# Side-chain swaps in a nanobody against a Pseudomonas fimbrial-type adhesion protein

A loop glycine marks this site on the target, a fimbrial-type adhesion domain-containing protein from Pseudomonas. Lacking a side chain, it leaves its backbone open to hydrogen bonds from the binder, a 125-residue nanobody.

Target sequence: MIRKLMASAAVVALSTASLTAFAANAGPDTGEIRFNGKIVEKTCTVAVNGVVSPAIANVTLPEANASLLQLPGNTTGDTPFTISVKDCLTNSGQAQVVFYSSNSDGNYLRNIAATDPADNALLELTDNNGNPLDLIGGTSTGLTLTAGQGSAVYKVRYYAKAAVTPGAVESTATYVISYP

Starting binder: EVQLVESGGGVVQPGGSLRLSCAASGFTFSEFAMSWVRQAPGKGPEWVSSIDGFDDMTLYADSVKGRFTISRDNSKNTLYLQMNSLRPEDTALYYCARDNGNTDDYVTLDHIDHSSQGTLVTVSS

All structures are computed, and the effects on binding are predictions that no experiment has tested. Numbering is sequential along each chain and follows no antibody scheme. Each trial alters the parent, the best binder so far.

## Trial 1: Glu31→Ala

Binder Glu31 touches target Val52, Pro54 and Ala55, pairs backbones with Val52 and hydrogen-bonds to the Ala55 backbone. Following the swap to Ala, the complex shows impaired predicted binding, and the parent stays. The variant has no reliable pose, perhaps because a methyl group covers too little of this loop.

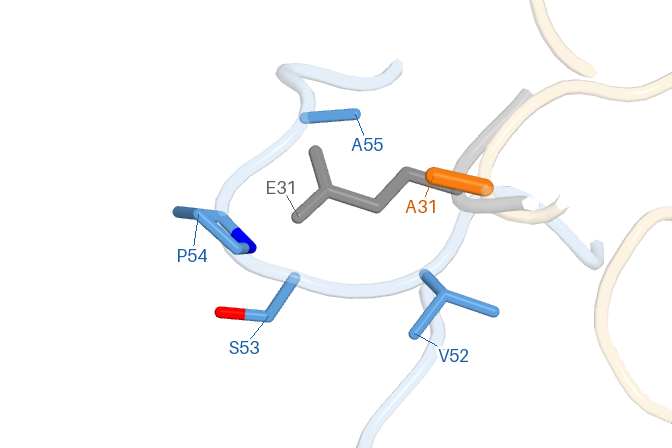
Glu31→Ala beside target Val52 to Ala55, with the old side chain gray, the new one orange and target residues blue. In every panel, a dashed line is a polar contact in that particular model; the text follows the consensus of the predictions, so the two can differ.

## Trial 2: Glu31→Tyr

The same Glu31, lying against target Val52, Pro54 and Ala55, becomes Tyr. The predicted effect on binding is positive, and the variant becomes the parent. Tyr31 keeps the packing and backbone pairing but loses the hydrogen bond to Ala55. A neutral side chain may suit this nonpolar patch better than a carboxylate.

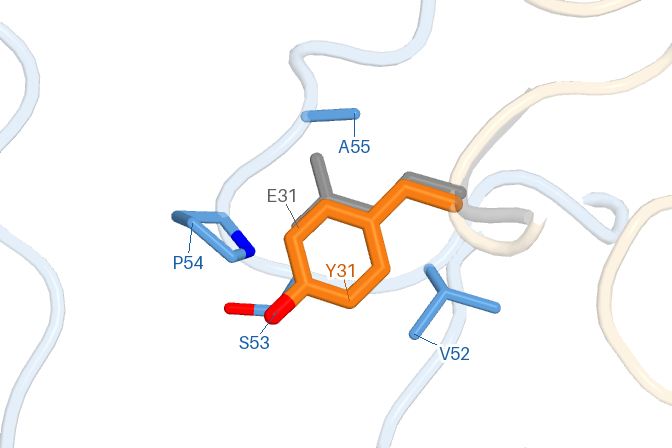
Glu31→Tyr beside target Val52 to Ala55.

## Trial 3: Phe54→Arg

Binder Phe54 rests on target Thr45, Ala47, Gly50, Ser84, Val85 and Lys86, with backbone hydrogen bonds to Gly50 and Lys86. Owing to the swap to Arg, the complex is predicted to weaken greatly, so the parent stands. No dependable pose emerges. A flexible, charged side chain probably replaces the ring poorly, especially beside positive Lys86.

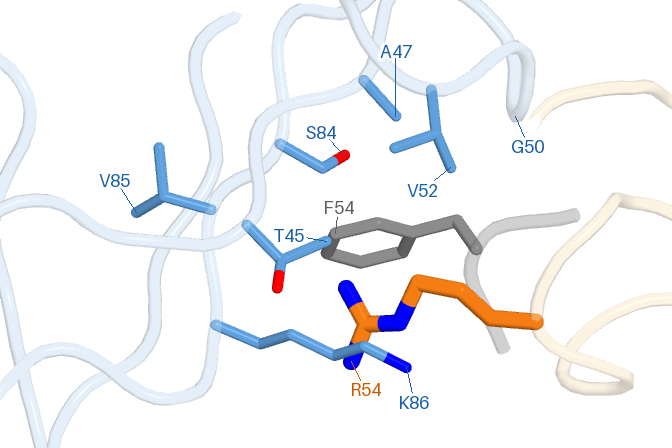
Phe54→Arg, overlaid on the parent's pose, near target Thr45, Ala47, Gly50 and Ser84 to Lys86.

## Trial 4: Asp105→Pro

Binder Asp105 only grazes target Pro80. The swap to Pro seems to help modeled binding and is carried forward. Pro105 makes no lasting contact here, while binder Tyr106 shifts from target Thr60 to Pro80. The benefit may come from stiffening the binder loop or removing a charge.

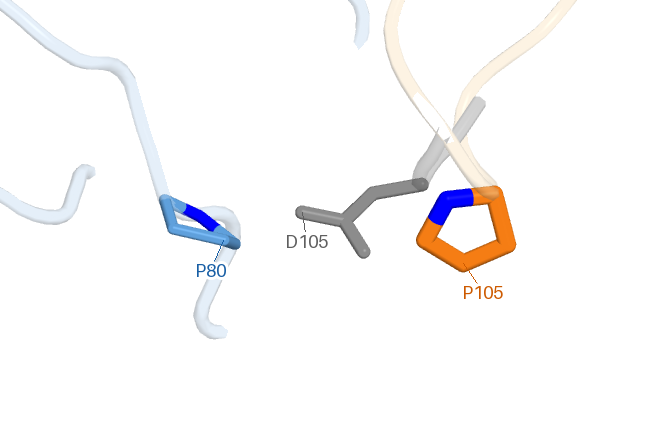
Asp105→Pro beside target Pro80.

## Trial 5: Phe54→Trp

Binder Phe54, which spans the target strands around Ala47 and Val85, becomes Trp. Following this swap, predicted binding is impaired, and Phe is retained. Trp54 keeps the packing and adds target Val46, but loses the backbone hydrogen bond to Gly50. The larger ring may push the backbone out of position.

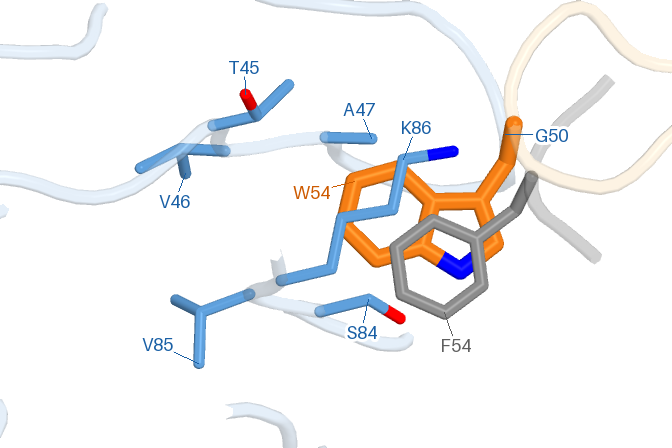
Phe54→Trp with target Thr45 to Ala47, Gly50 and Ser84 to Lys86.

## Trial 6: Asp52→Val and Thr103→Phe

Binder Asp52 lies against target Gly50, and binder Thr103 against target Asn49. The computed effect of the pair is strongly negative, and neither is kept. The variant cannot be placed with confidence. Hydrophobic replacements may fit this polar stretch poorly, but their separate effects are unknown.

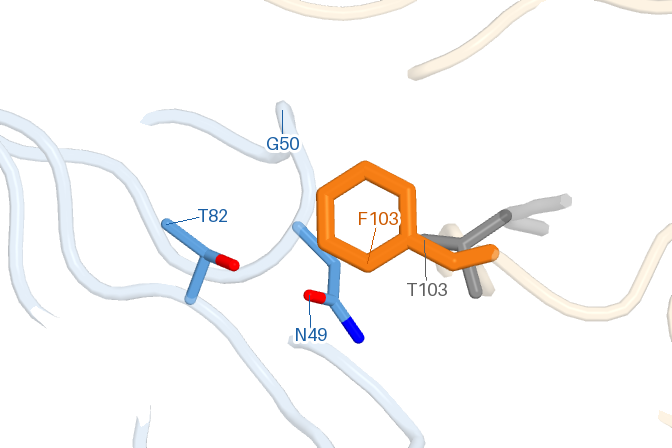
Thr103→Phe, overlaid on the parent's pose, near target Asn49, Gly50 and Thr82.

## Trial 7: Phe32→Tyr

Binder Phe32 contacts target Ala55. With Tyr in its place, the complex is expected to hold about as well as before, and the parent stays. Tyr32 also meets Ala55, suggesting that the ring supplies the contact and the hydroxyl adds little.

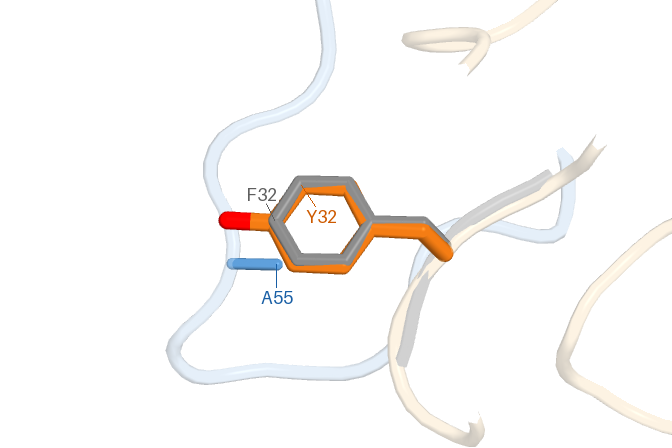
Phe32→Tyr beside target Ala55.

## Trial 8: Asp99→Leu

Binder Asp99 makes only marginal contact with target Val51. The swap to Leu seems to hurt predicted binding severely and is dropped. There is no trustworthy pose, and so slight a contact does not explain the loss. Asp99 might instead support the shape of its own loop.

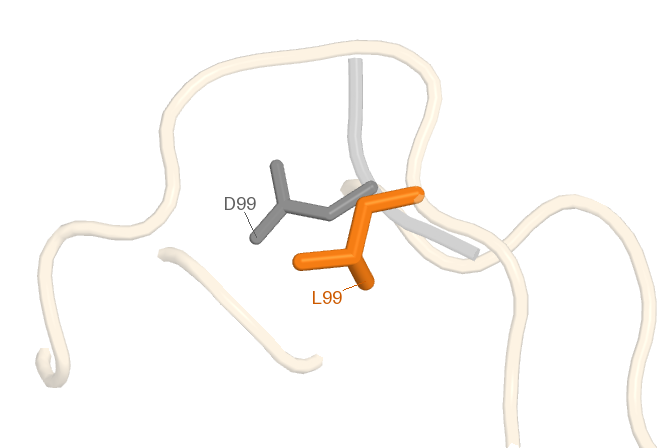
Close-up of Asp99→Leu, with no target residue near enough to draw.

## Trial 9: Tyr31→Asn

In the current parent, Tyr31 touches target Val52 and Pro54 and pairs backbones with Val52. Following the swap to Asn, predicted binding is essentially unchanged, so Tyr remains. Asn31 keeps the Val52 contacts but loses Pro54. The ring thus appears dispensable, and a neutral side chain larger than Ala may suffice.

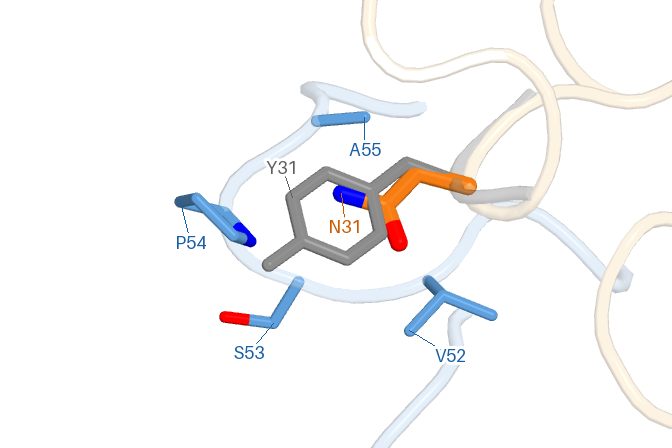
Tyr31→Asn beside target Val52 to Ala55.

## Trial 10: Asp52→Val and Tyr106→Asp

Binder Asp52 meets target Gly50, while binder Tyr106 leans on target Thr79 and Pro80. The predicted effect is strongly negative, leaving the parent in place. Modeling finds no convincing pose. Branched Val may crowd the glycine, or Asp may forfeit the ring's packing; this trial cannot separate the two.

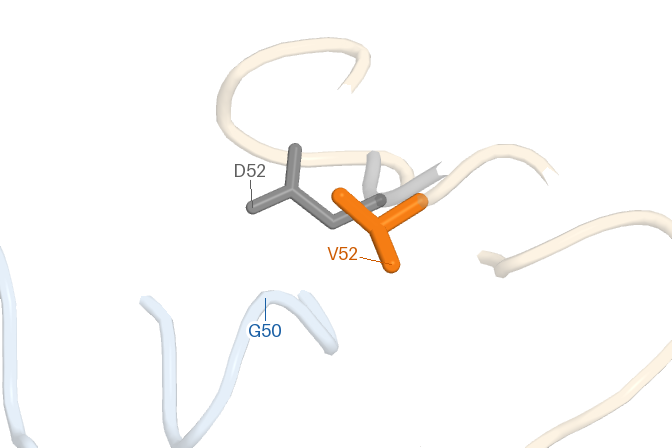
Asp52→Val beside target Gly50.

## Trial 11: Ala33→Trp and His111→Ser

Binder Ala33 brushes target Gly50 and Val51, and binder His111 touches and hydrogen-bonds to target Asn58 and Thr60. Owing to these swaps, the modeled complex weakens sharply, and both are discarded. The pose is uncertain. Trp may be too bulky and Ser too short, and either could account for the loss.

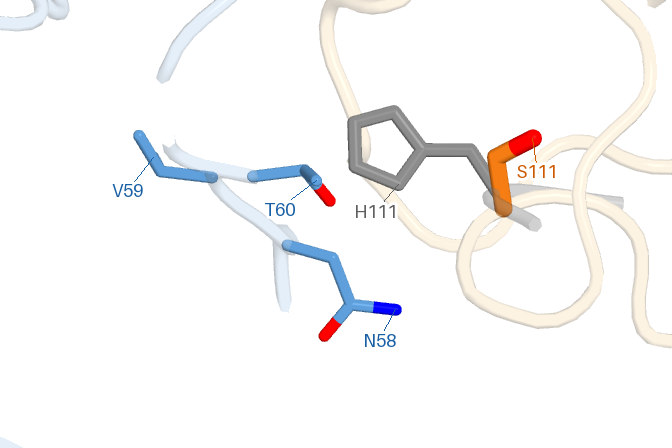
His111→Ser, overlaid on the parent's pose, near target Asn58 to Thr60.

## Trial 12: Thr108→Leu

Binder Thr108 sits against target Thr60. The swap to Leu seems to hurt computed binding and is not kept. Leu108 has no stable contact, binder Tyr106 leaves target Pro80, and binder His111 leaves target Asn58. New hydrogen bonds from binder Gly101 to target Asn49 and binder Asn102 to target Thr60 apparently fail to compensate.

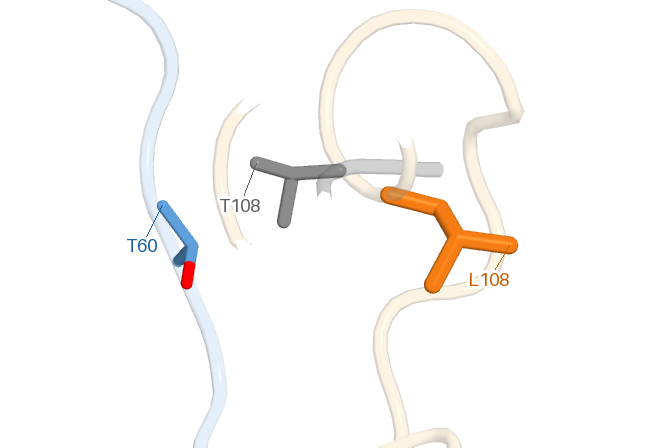
Thr108→Leu beside target Thr60.

## Trial 13: Asn100→Gln and Asp104→Gly

Binder Asn100 touches target Asn58 and pairs backbones with it, whereas binder Asp104 has no persistent contact. Following both swaps, predicted binding improves, and the variant becomes the parent.

Gln100 keeps those contacts and adds hydrogen bonds to target Asn58 and the Ile56 backbone. Gly104 skims target Asn49, where binder Thr103 trades packing for a hydrogen bond to the backbone. Binder Tyr106 returns from target Pro80 to Thr60, and binder His111 loses its bond to the Asn58 backbone. Glutamine's reach and glycine's flexibility are both plausible causes, but neither is tested alone.

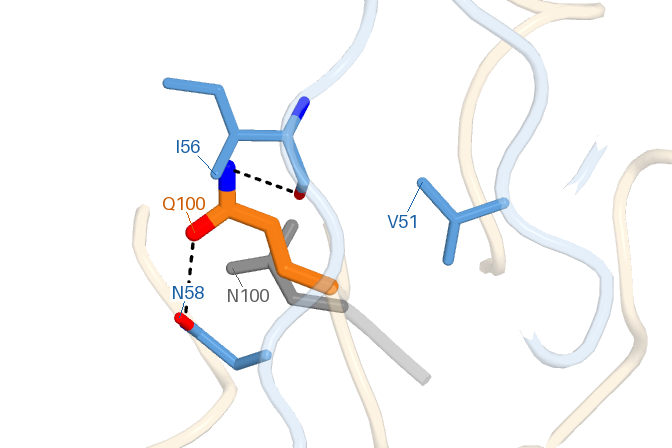
Asn100→Gln with target Val51, Ile56 and Asn58.

## Trial 14: Tyr106→Asp

Binder Tyr106 now rests on target Thr60. The predicted effect of the swap to Asp is strongly negative, and Tyr stays. Asp106 holds no steady contact, and binder Gln100 and Thr103 lose their bonds to the backbones of target Ile56 and Asn49. Binder Tyr31 gains contact with target Ala55, and binder Asn102 pairs backbones with Asn49. The ring probably both packs and organizes its loop. Its loss could also explain trial 10 without any contribution from Asp52→Val.

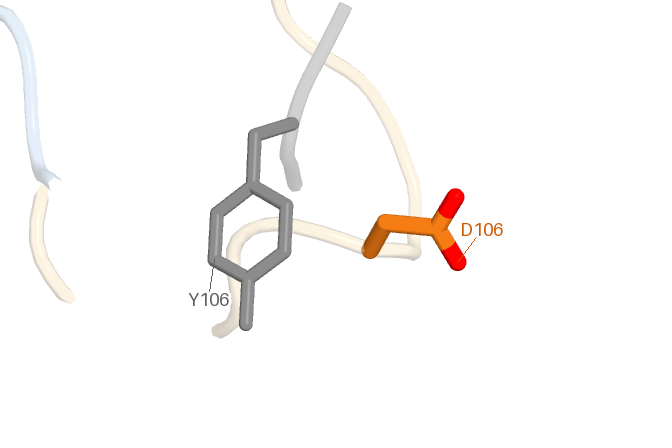
Tyr106→Asp, with the parent overlaid on the variant's pose and no target residue near enough to draw.

## Trial 15: Asp55→Arg

Binder Asp55 lightly contacts target Lys86. Owing to the swap to Arg, the complex is predicted to weaken greatly, and the parent is retained. No reliable pose is found. Reversing the charge may turn attraction to Lys86 into repulsion.

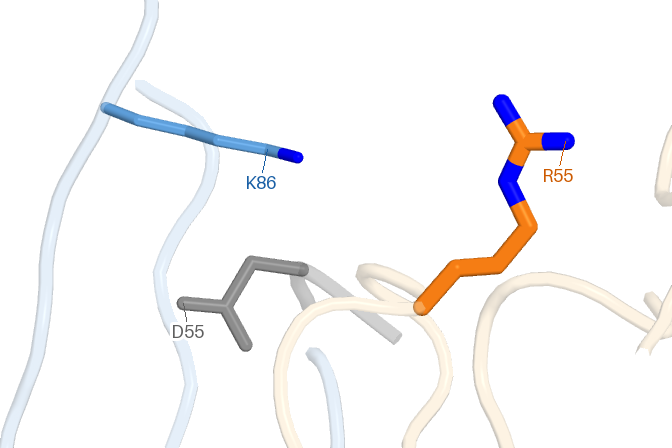
Asp55→Arg, overlaid on the parent's pose, beside target Lys86.

## The design with Glu31→Tyr, Asn100→Gln, Asp104→Gly and Asp105→Pro

The best design is the variant from trial 13. Its predicted binding is far better than that of the start, and its interface is modeled with moderate confidence.

Final binder: EVQLVESGGGVVQPGGSLRLSCAASGFTFSYFAMSWVRQAPGKGPEWVSSIDGFDDMTLYADSVKGRFTISRDNSKNTLYLQMNSLRPEDTALYYCARDQGNTGPYVTLDHIDHSSQGTLVTVSS

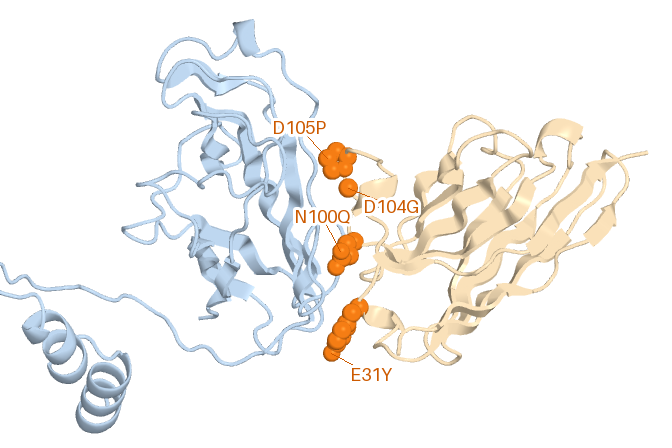
The final complex, with the target pale blue, the binder pale orange and side chains that differ from the start as orange spheres.

## What the target wants from a binder

The predictions favor a binder that pairs backbones with the target loop, through binder Gly53 and Phe54 at Gly50, position 31 at Val52, and position 100 at Asn58. Phe at binder position 54 also covers the adjoining strands and is preferred to both Trp and Arg. Position 31 does best with neutral Tyr or Asn, and position 32 accepts Phe or Tyr.

In the binder's long loop, the models favor Tyr106, Thr108 and His111 around target Thr60, although His111 is never varied alone. They also favor Gln100 together with Gly104, as well as Pro105, which meets target Pro80 in the final model.

The predictions argue against Arg at binder positions 54 and 55, near target Lys86, and against Ala31, Asp106 or Leu108 in the binder. They also disfavor Trp33 combined with Ser111, and both pairs containing Asp52→Val. Binder Asp55 and Asp99 are best retained, even though they scarcely touch the target.